Stepwise editing of a minibinder against bacterial endonuclease III

The target was endonuclease III from bacteria, with the sequence: MAQRKVPVADILDNLQQLYPDAHCELNYTTPFELLIATILSAQCTDKRVNEITAPMFQQLNQPEHYLHLTQEEMEEHIKGLGLYKNKSKNILETCRILYEKYNSEVPQTHAELEALPGVGRKTANVVLSNAFGIPAIAVDTHVFRVGNRLGLANSDNVDEVERQLMKRIPKEKWTDAHHWLIWHGRRVCSSRNPQCGSCTLQSMCKFAQAEAKKAKKPVTKKPAKSKVKT

The starting design was an 85-residue minibinder: NRARRAFRRLRRRLARAFRMFRRQVRQAYRSYRSFRELRAGEGGSSGEKERQAREFLREKLAAVVKQYLQILRNYFQQFLDALRQ

Computed backbone of the complex, before any changes:
């Protein structure tokens, strides 16, 4: 059974033109700062994380600086973020491991990064690609949604979405595509009320084409309840 | 041709790396200014405070440069690998 091919190259070219300076919006100056900021970014906006880390990284910018903090002192630094108790516990233990096992350096493999408390596949991919230039595609809620809508992936499983994106996107474009999909998801292709009418990818977007067909059928519309919350 | 595509890819990656480097240098300088302002209200001689501020900046910039060089090394290696295919 033949299906219409997704125009991956054209999609990527369009995204590149839309977002020529797309990049990680977490503020950092070192791989360590990026690791911490990314742990903090779980279920939080990059803007909120940056507000917290701006003063924090002035004093706590190396693993050694965290070794003497109590749980309560760490919590006080990040109290404005969701999940701050677990994040504090994980950050303190991660810093201890970095200091004791890695000479205060951030490791550069998936296996080593994912062994750190609070560091899953997505966080490891963010650090590898942005801090070390090792090609990777981190799949967050924006990459997941936009990737599926554009037809670059077709799965409800995060690991499978990552696999499909890596298969379809040229490796040298993985890091940029990750940022393009995030920036598009934040600015145009939102979870609710995506701006398909003004989207320059409309003509090549599987989701936009399906929505256009629904609009041509005169039926009473009731909002479908989505169980995926952002 | 393959060599031309690999070279264009390298140029684009180098441009991206340089933009990131510039952002991180600016961030390091902002951190340095904030460090100086924080220390201005503390006791100690002004000579020692200035020495500590310079050391803080030097360490931040060294980290930024180290990261930049690691990224460049990876991109040039990927370029060389592409020429072998």

Nothing was tested in the laboratory, and all structures and effects on binding described here are computational predictions.

The first step combined R12G in the binder's first helix with Q78K in its second, and was predicted to be damaging. R12 had only grazed the target's E172 and K173, and Q78 its G133 and P135. The variant could not be placed on the target with confidence, so its contacts were unknown. Glycine tends to destabilize helices and may have contributed, but the edits were not separated. The starting design remained the current lead.

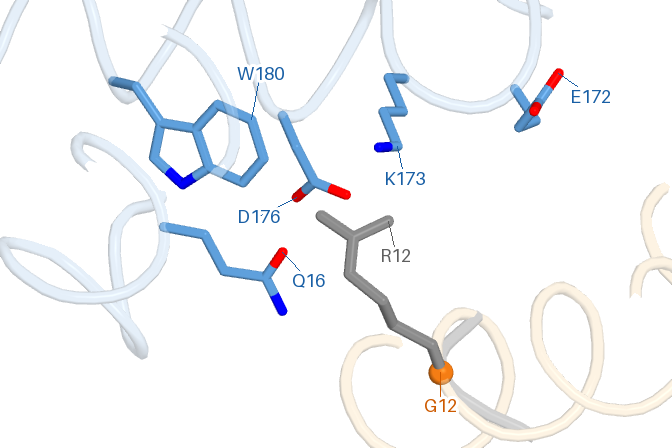
R12G laid onto the earlier design's pose near target E172, K173 and D176, with the old side chain gray, the new one orange and target residues blue. Only one of the repeated predictions is pictured each time, with dashes for its possible hydrogen bonds; a bond that most other predictions lack is treated as absent in the text.

The second step, Q78L alone, came out far ahead in the prediction. Glutamine had lain at the edge of the target's G133 and P135, and leucine made only light contact with P135, so the contacts did not account for so large a gain. Leucine favors helices and would suit the nonpolar proline ring, either of which might have helped. This variant became the current lead.

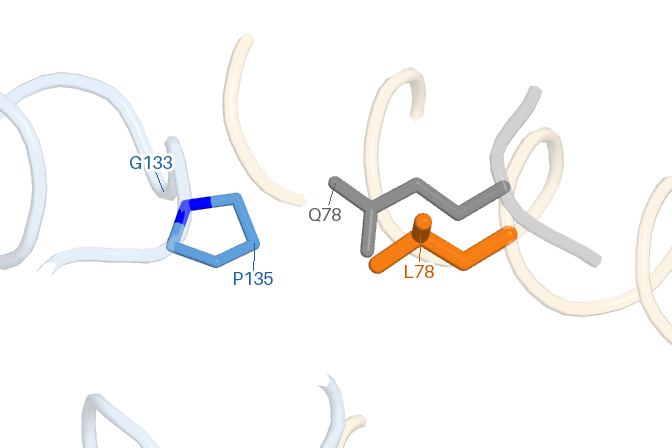
Q78L beside target G133 and P135.

In the third step, K60R and I71F, both in the second helix, gave a design expected to be a much weaker binder. Arginine retained lysine's hydrogen bond to target T29 and salt bridge to E33, and also packed against T29. Phenylalanine lay on target A131, F132 and G133, as isoleucine had, while binder Q70 gained a hydrogen bond to target Q108. No lost contact explained the decline, although the aromatic ring may have fitted poorly. Neither edit was kept.

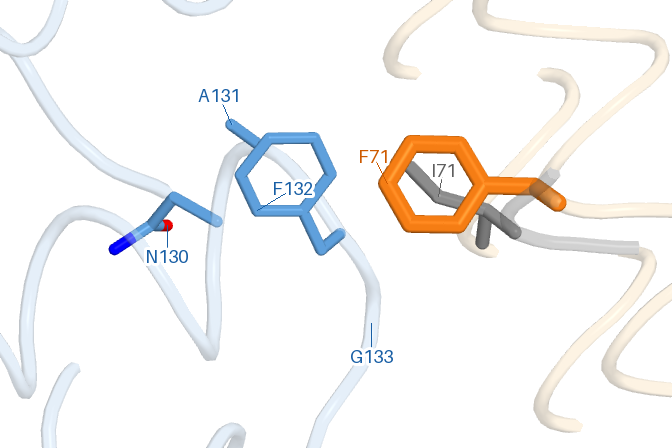
I71F with target N130, A131, F132 and G133.

The fourth step paired R12H with R23E and was far inferior by the score. Position 12 remained peripheral, with histidine just reaching target E172. At position 23, glutamate still rested against target H23, but arginine's salt bridge to D21 was gone. Reversing a charge near that aspartate was the more plausible cause, and the current lead was unchanged.

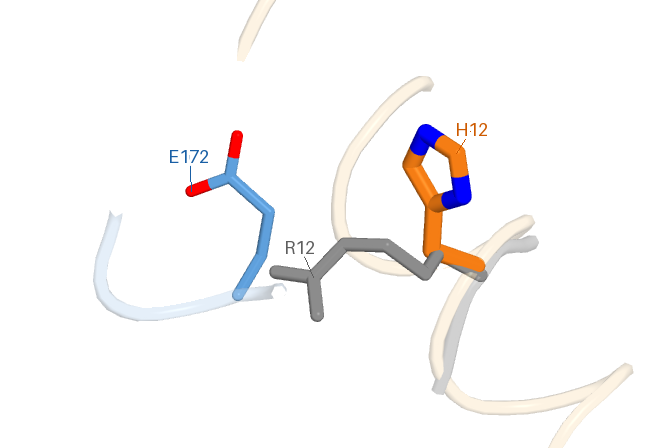
R12H near target E172, with the old binder laid onto the new pose.

Q27K and I71M, the fifth step, were predicted to be severely damaging. Lysine hydrogen-bonded to target N27, against which glutamine had packed, and methionine reached F132 and G133 but no longer A131. Binder Q67 gained a hydrogen bond to the A131 backbone, and K60 replaced V64 in packing against target T29. These mixed changes pointed to no single cause, though they showed that added hydrogen bonds need not improve a design. Both edits were discarded.

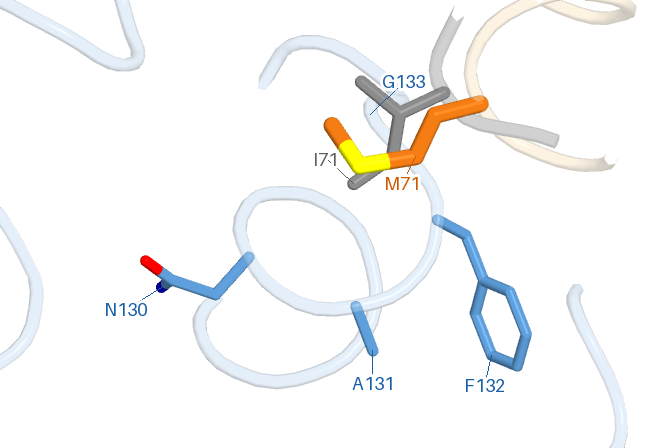
I71M alongside target residues N130 to G133.

The sixth step introduced R19N and Y75F, and the variant fell far behind in the prediction. R19 had formed a salt bridge with target D21, whereas the shorter, neutral asparagine had no stable partner. Phenylalanine at position 75 packed against target G133, which tyrosine had only brushed. The lost charge pair seemed the likelier explanation, and the variant was set aside.

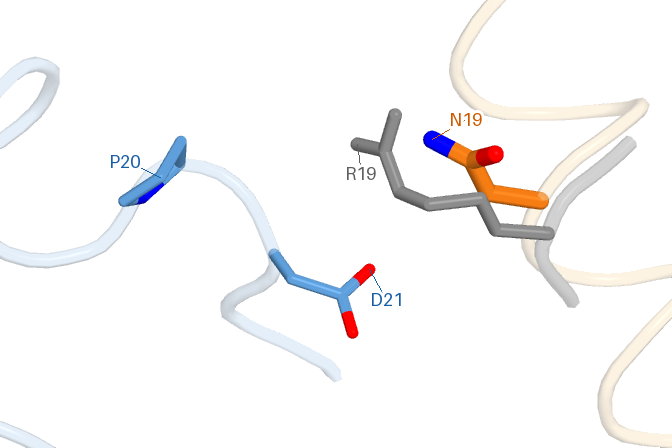
R19N near target P20 and D21.

With R16A and I71E, the seventh step produced a design expected to bind much more weakly. R16 had packed against target T175 and formed a salt bridge with D176, while I71 had covered A131, F132 and G133. No reliable placement was found for the variant. Alanine could not form that salt bridge, and glutamate would bring charge to a largely nonpolar patch, so either might have been responsible. Neither was retained.

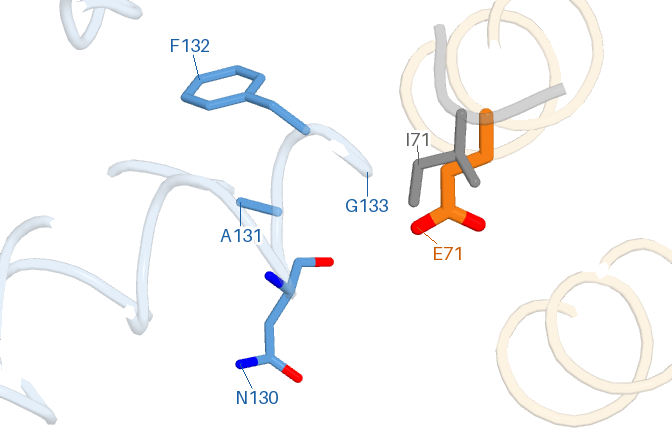
I71E laid onto the earlier design's pose beside target residues N130 to G133.

The eighth step, R12I with Q67M, was predicted to be highly advantageous. Isoleucine packed against target E172, where arginine had made only glancing contact. Q67 had rested on target A131, whereas methionine extended across Y28, T29, T30 and P31 as well. Binder K60 also gained packing with T29, although Q24 lost a hydrogen bond to the target's Y28 backbone. A flexible, nonpolar side chain bridging two target segments offered an attractive explanation, but its share could not be separated from that of R12I. Both edits entered the current lead.

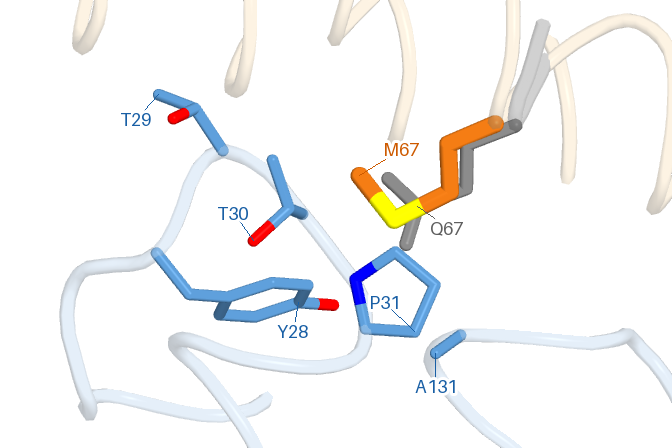
Q67M with target Y28, T29, T30, P31 and A131.

R30V and S31T, made in the first helix in the ninth step, were predicted to be tolerated. Valine gave up arginine's marginal contact with target N27, and threonine stayed at the fringe of target Q58, as serine had. Both positions appeared to contribute little, and the edits were not carried forward.

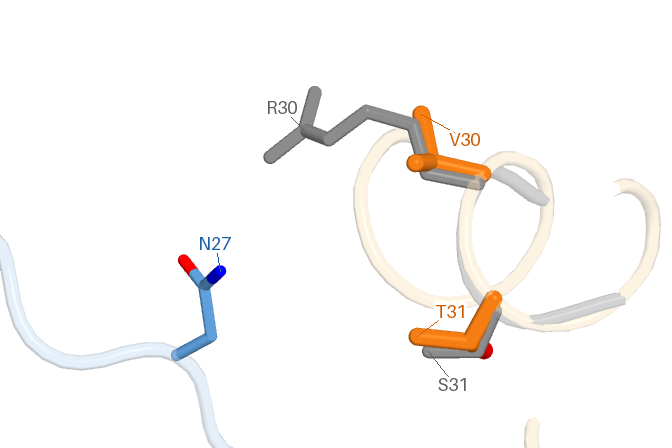
S31T and R30V near target N27.

In the tenth step, Q24N and Q27V yielded a design that was superior by the score. Asparagine preserved the packing against target Y28, and valine packed against T29 as well as N27. Binder R23 additionally gained hydrogen bonds to the backbone of target C24 and E25, and packed against E25. The shorter side chains may have let the helix settle against this loop, and the pair was adopted into the current lead.

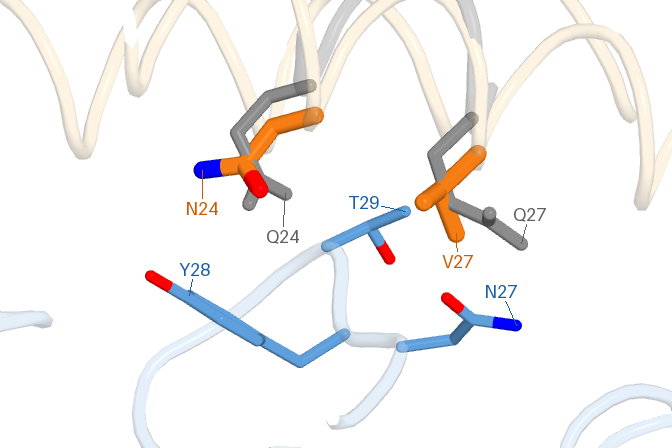
Q27V and Q24N with target N27, Y28 and T29.

The eleventh step, R13N with I71V, came out about level in the prediction. Asparagine only skimmed target E172, against which arginine had packed. Valine held F132 and G133 but released A131, and binder Q70 lost its packing with F132. A smaller branched, nonpolar residue thus seemed acceptable at position 71, which also suggested that losing A131 was not enough to explain the fifth step. The current lead stood.

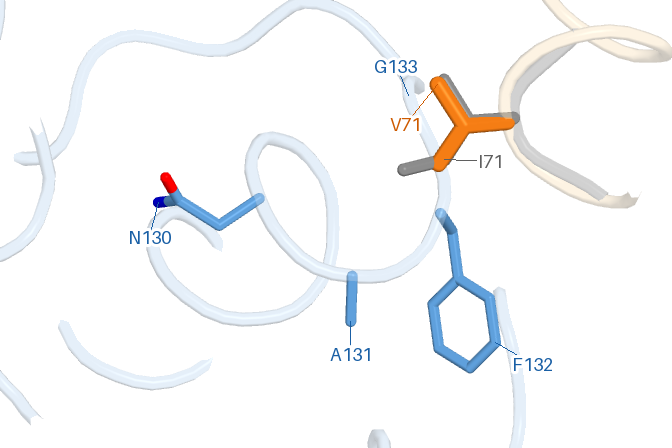
I71V next to target N130, A131, F132 and G133.

The twelfth step combined R9E and V64N, giving an expected weaker binder. Glutamate packed against target E172 as arginine had, but brought like charges together. Asparagine withdrew to the edge of target T29, on which valine had rested. Binder V27 also lost its packing with T29, K60 its hydrogen bond to T29, and M20 its packing with target N130. Charge repulsion and disturbance around T29 were both plausible causes, and the edits were dropped.

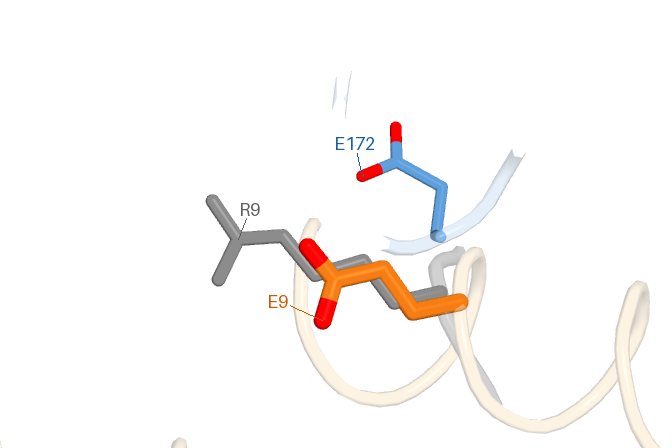
R9E beside target E172.

F18E, the thirteenth step, was predicted to be neutral. Neither phenylalanine nor glutamate at this first-helix position had a lasting contact with the target, which probably explained why so different a side chain was accepted. The current lead kept F18.

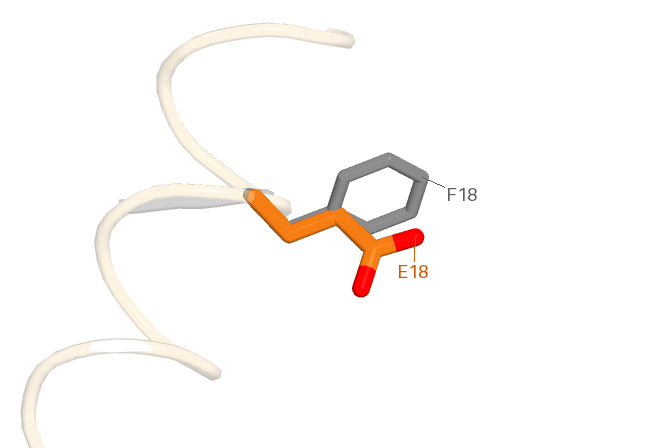
F18E, with no target residue close enough to be drawn.

In the fourteenth step, L38M and I71D left the design far behind in the prediction. Methionine packed against target Q58, which leucine had scarcely reached. Aspartate exchanged isoleucine's packing on A131, F132 and G133 for a hydrogen bond to the G133 backbone. The first helix changed partners too: R16 bonded to target N130 instead of the E172 backbone, M20 moved from N130 to target H23, and R23 lost its hydrogen bond to H23. The hydrogen bond at position 71 was probably poor compensation for the nonpolar packing, and the variant was rejected.

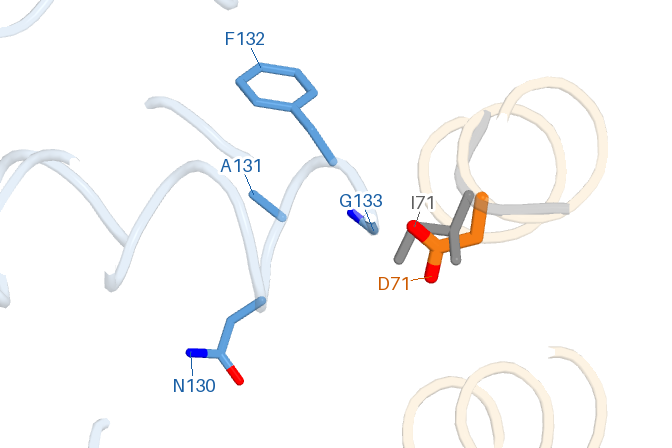
I71D with target residues N130 to G133.

V64A and K66R, the fifteenth step, were roughly equal to the current lead by the score. Alanine kept only a trace of valine's contact with target T29, and arginine lost lysine's faint contact with target E105. Reduced packing at position 64 therefore seemed an insufficient explanation for the twelfth step, leaving the charge of E9 or the polarity of N64 as candidates. Neither edit was taken up.

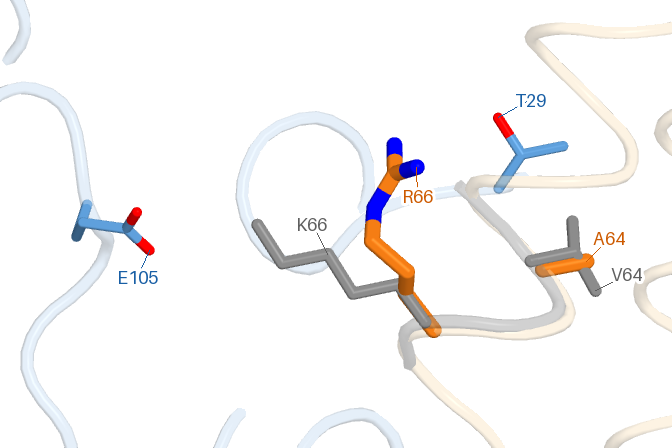
V64A and K66R near target T29 and E105.

The sixteenth step paired R22F with I71W and was predicted to be strongly damaging. Position 22 had no steady contact before or after. Tryptophan packed against target N130, A131 and F132 and hydrogen-bonded to the backbone of N130 and A131, but it gave up G133, and binder M20 lost its packing with N130. The large ring may have crowded the site, and the current lead was retained.

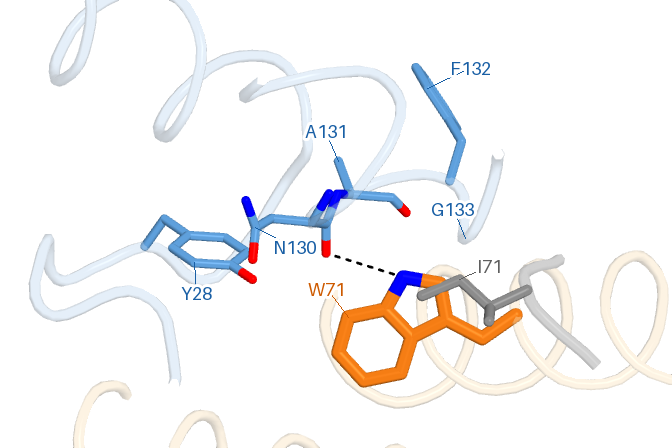
I71W with target Y28 and residues N130 to G133.

The best design overall came from the tenth step and carried R12I, Q24N, Q27V, Q67M and Q78L. It was expected to be a much stronger binder than the starting design, and its interface was modelled with confidence. Its sequence was: NRARRAFRRLRIRLARAFRMFRRNVRVAYRSYRSFRELRAGEGGSSGEKERQAREFLREKLAAVVKMYLQILRNYFQLFLDALRQ

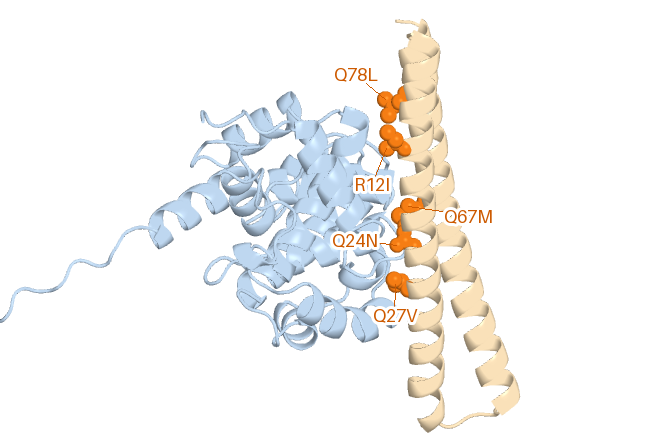
The final complex, with the target pale blue, the binder pale orange and side chains that differ from the start as orange spheres.

The predictions favored a first helix presenting arginines to the target's acidic residues and loop backbone. In the best design, binder R8, R9 and R13 met target E172, R16 and R19 paired with D176, and R23 hydrogen-bonded along target H23 to N27. Compact side chains at binder positions 24 and 27 suited target N27 to T29, while K60 engaged T29 and E33. On the second helix, nonpolar residues were favored: methionine at 67 across target Y28 to P31 and A131, isoleucine or valine at 71 against F132 and G133, and leucine at 78 against P135.

The predictions argued against acidic residues at binder positions 9 and 23, loss of arginine at 16 or 19, glycine at 12, and aromatic, acidic or methionine side chains at 71. These cautions all came from paired edits and remained inferences, whereas the predicted benefit of leucine at 78 was seen in isolation.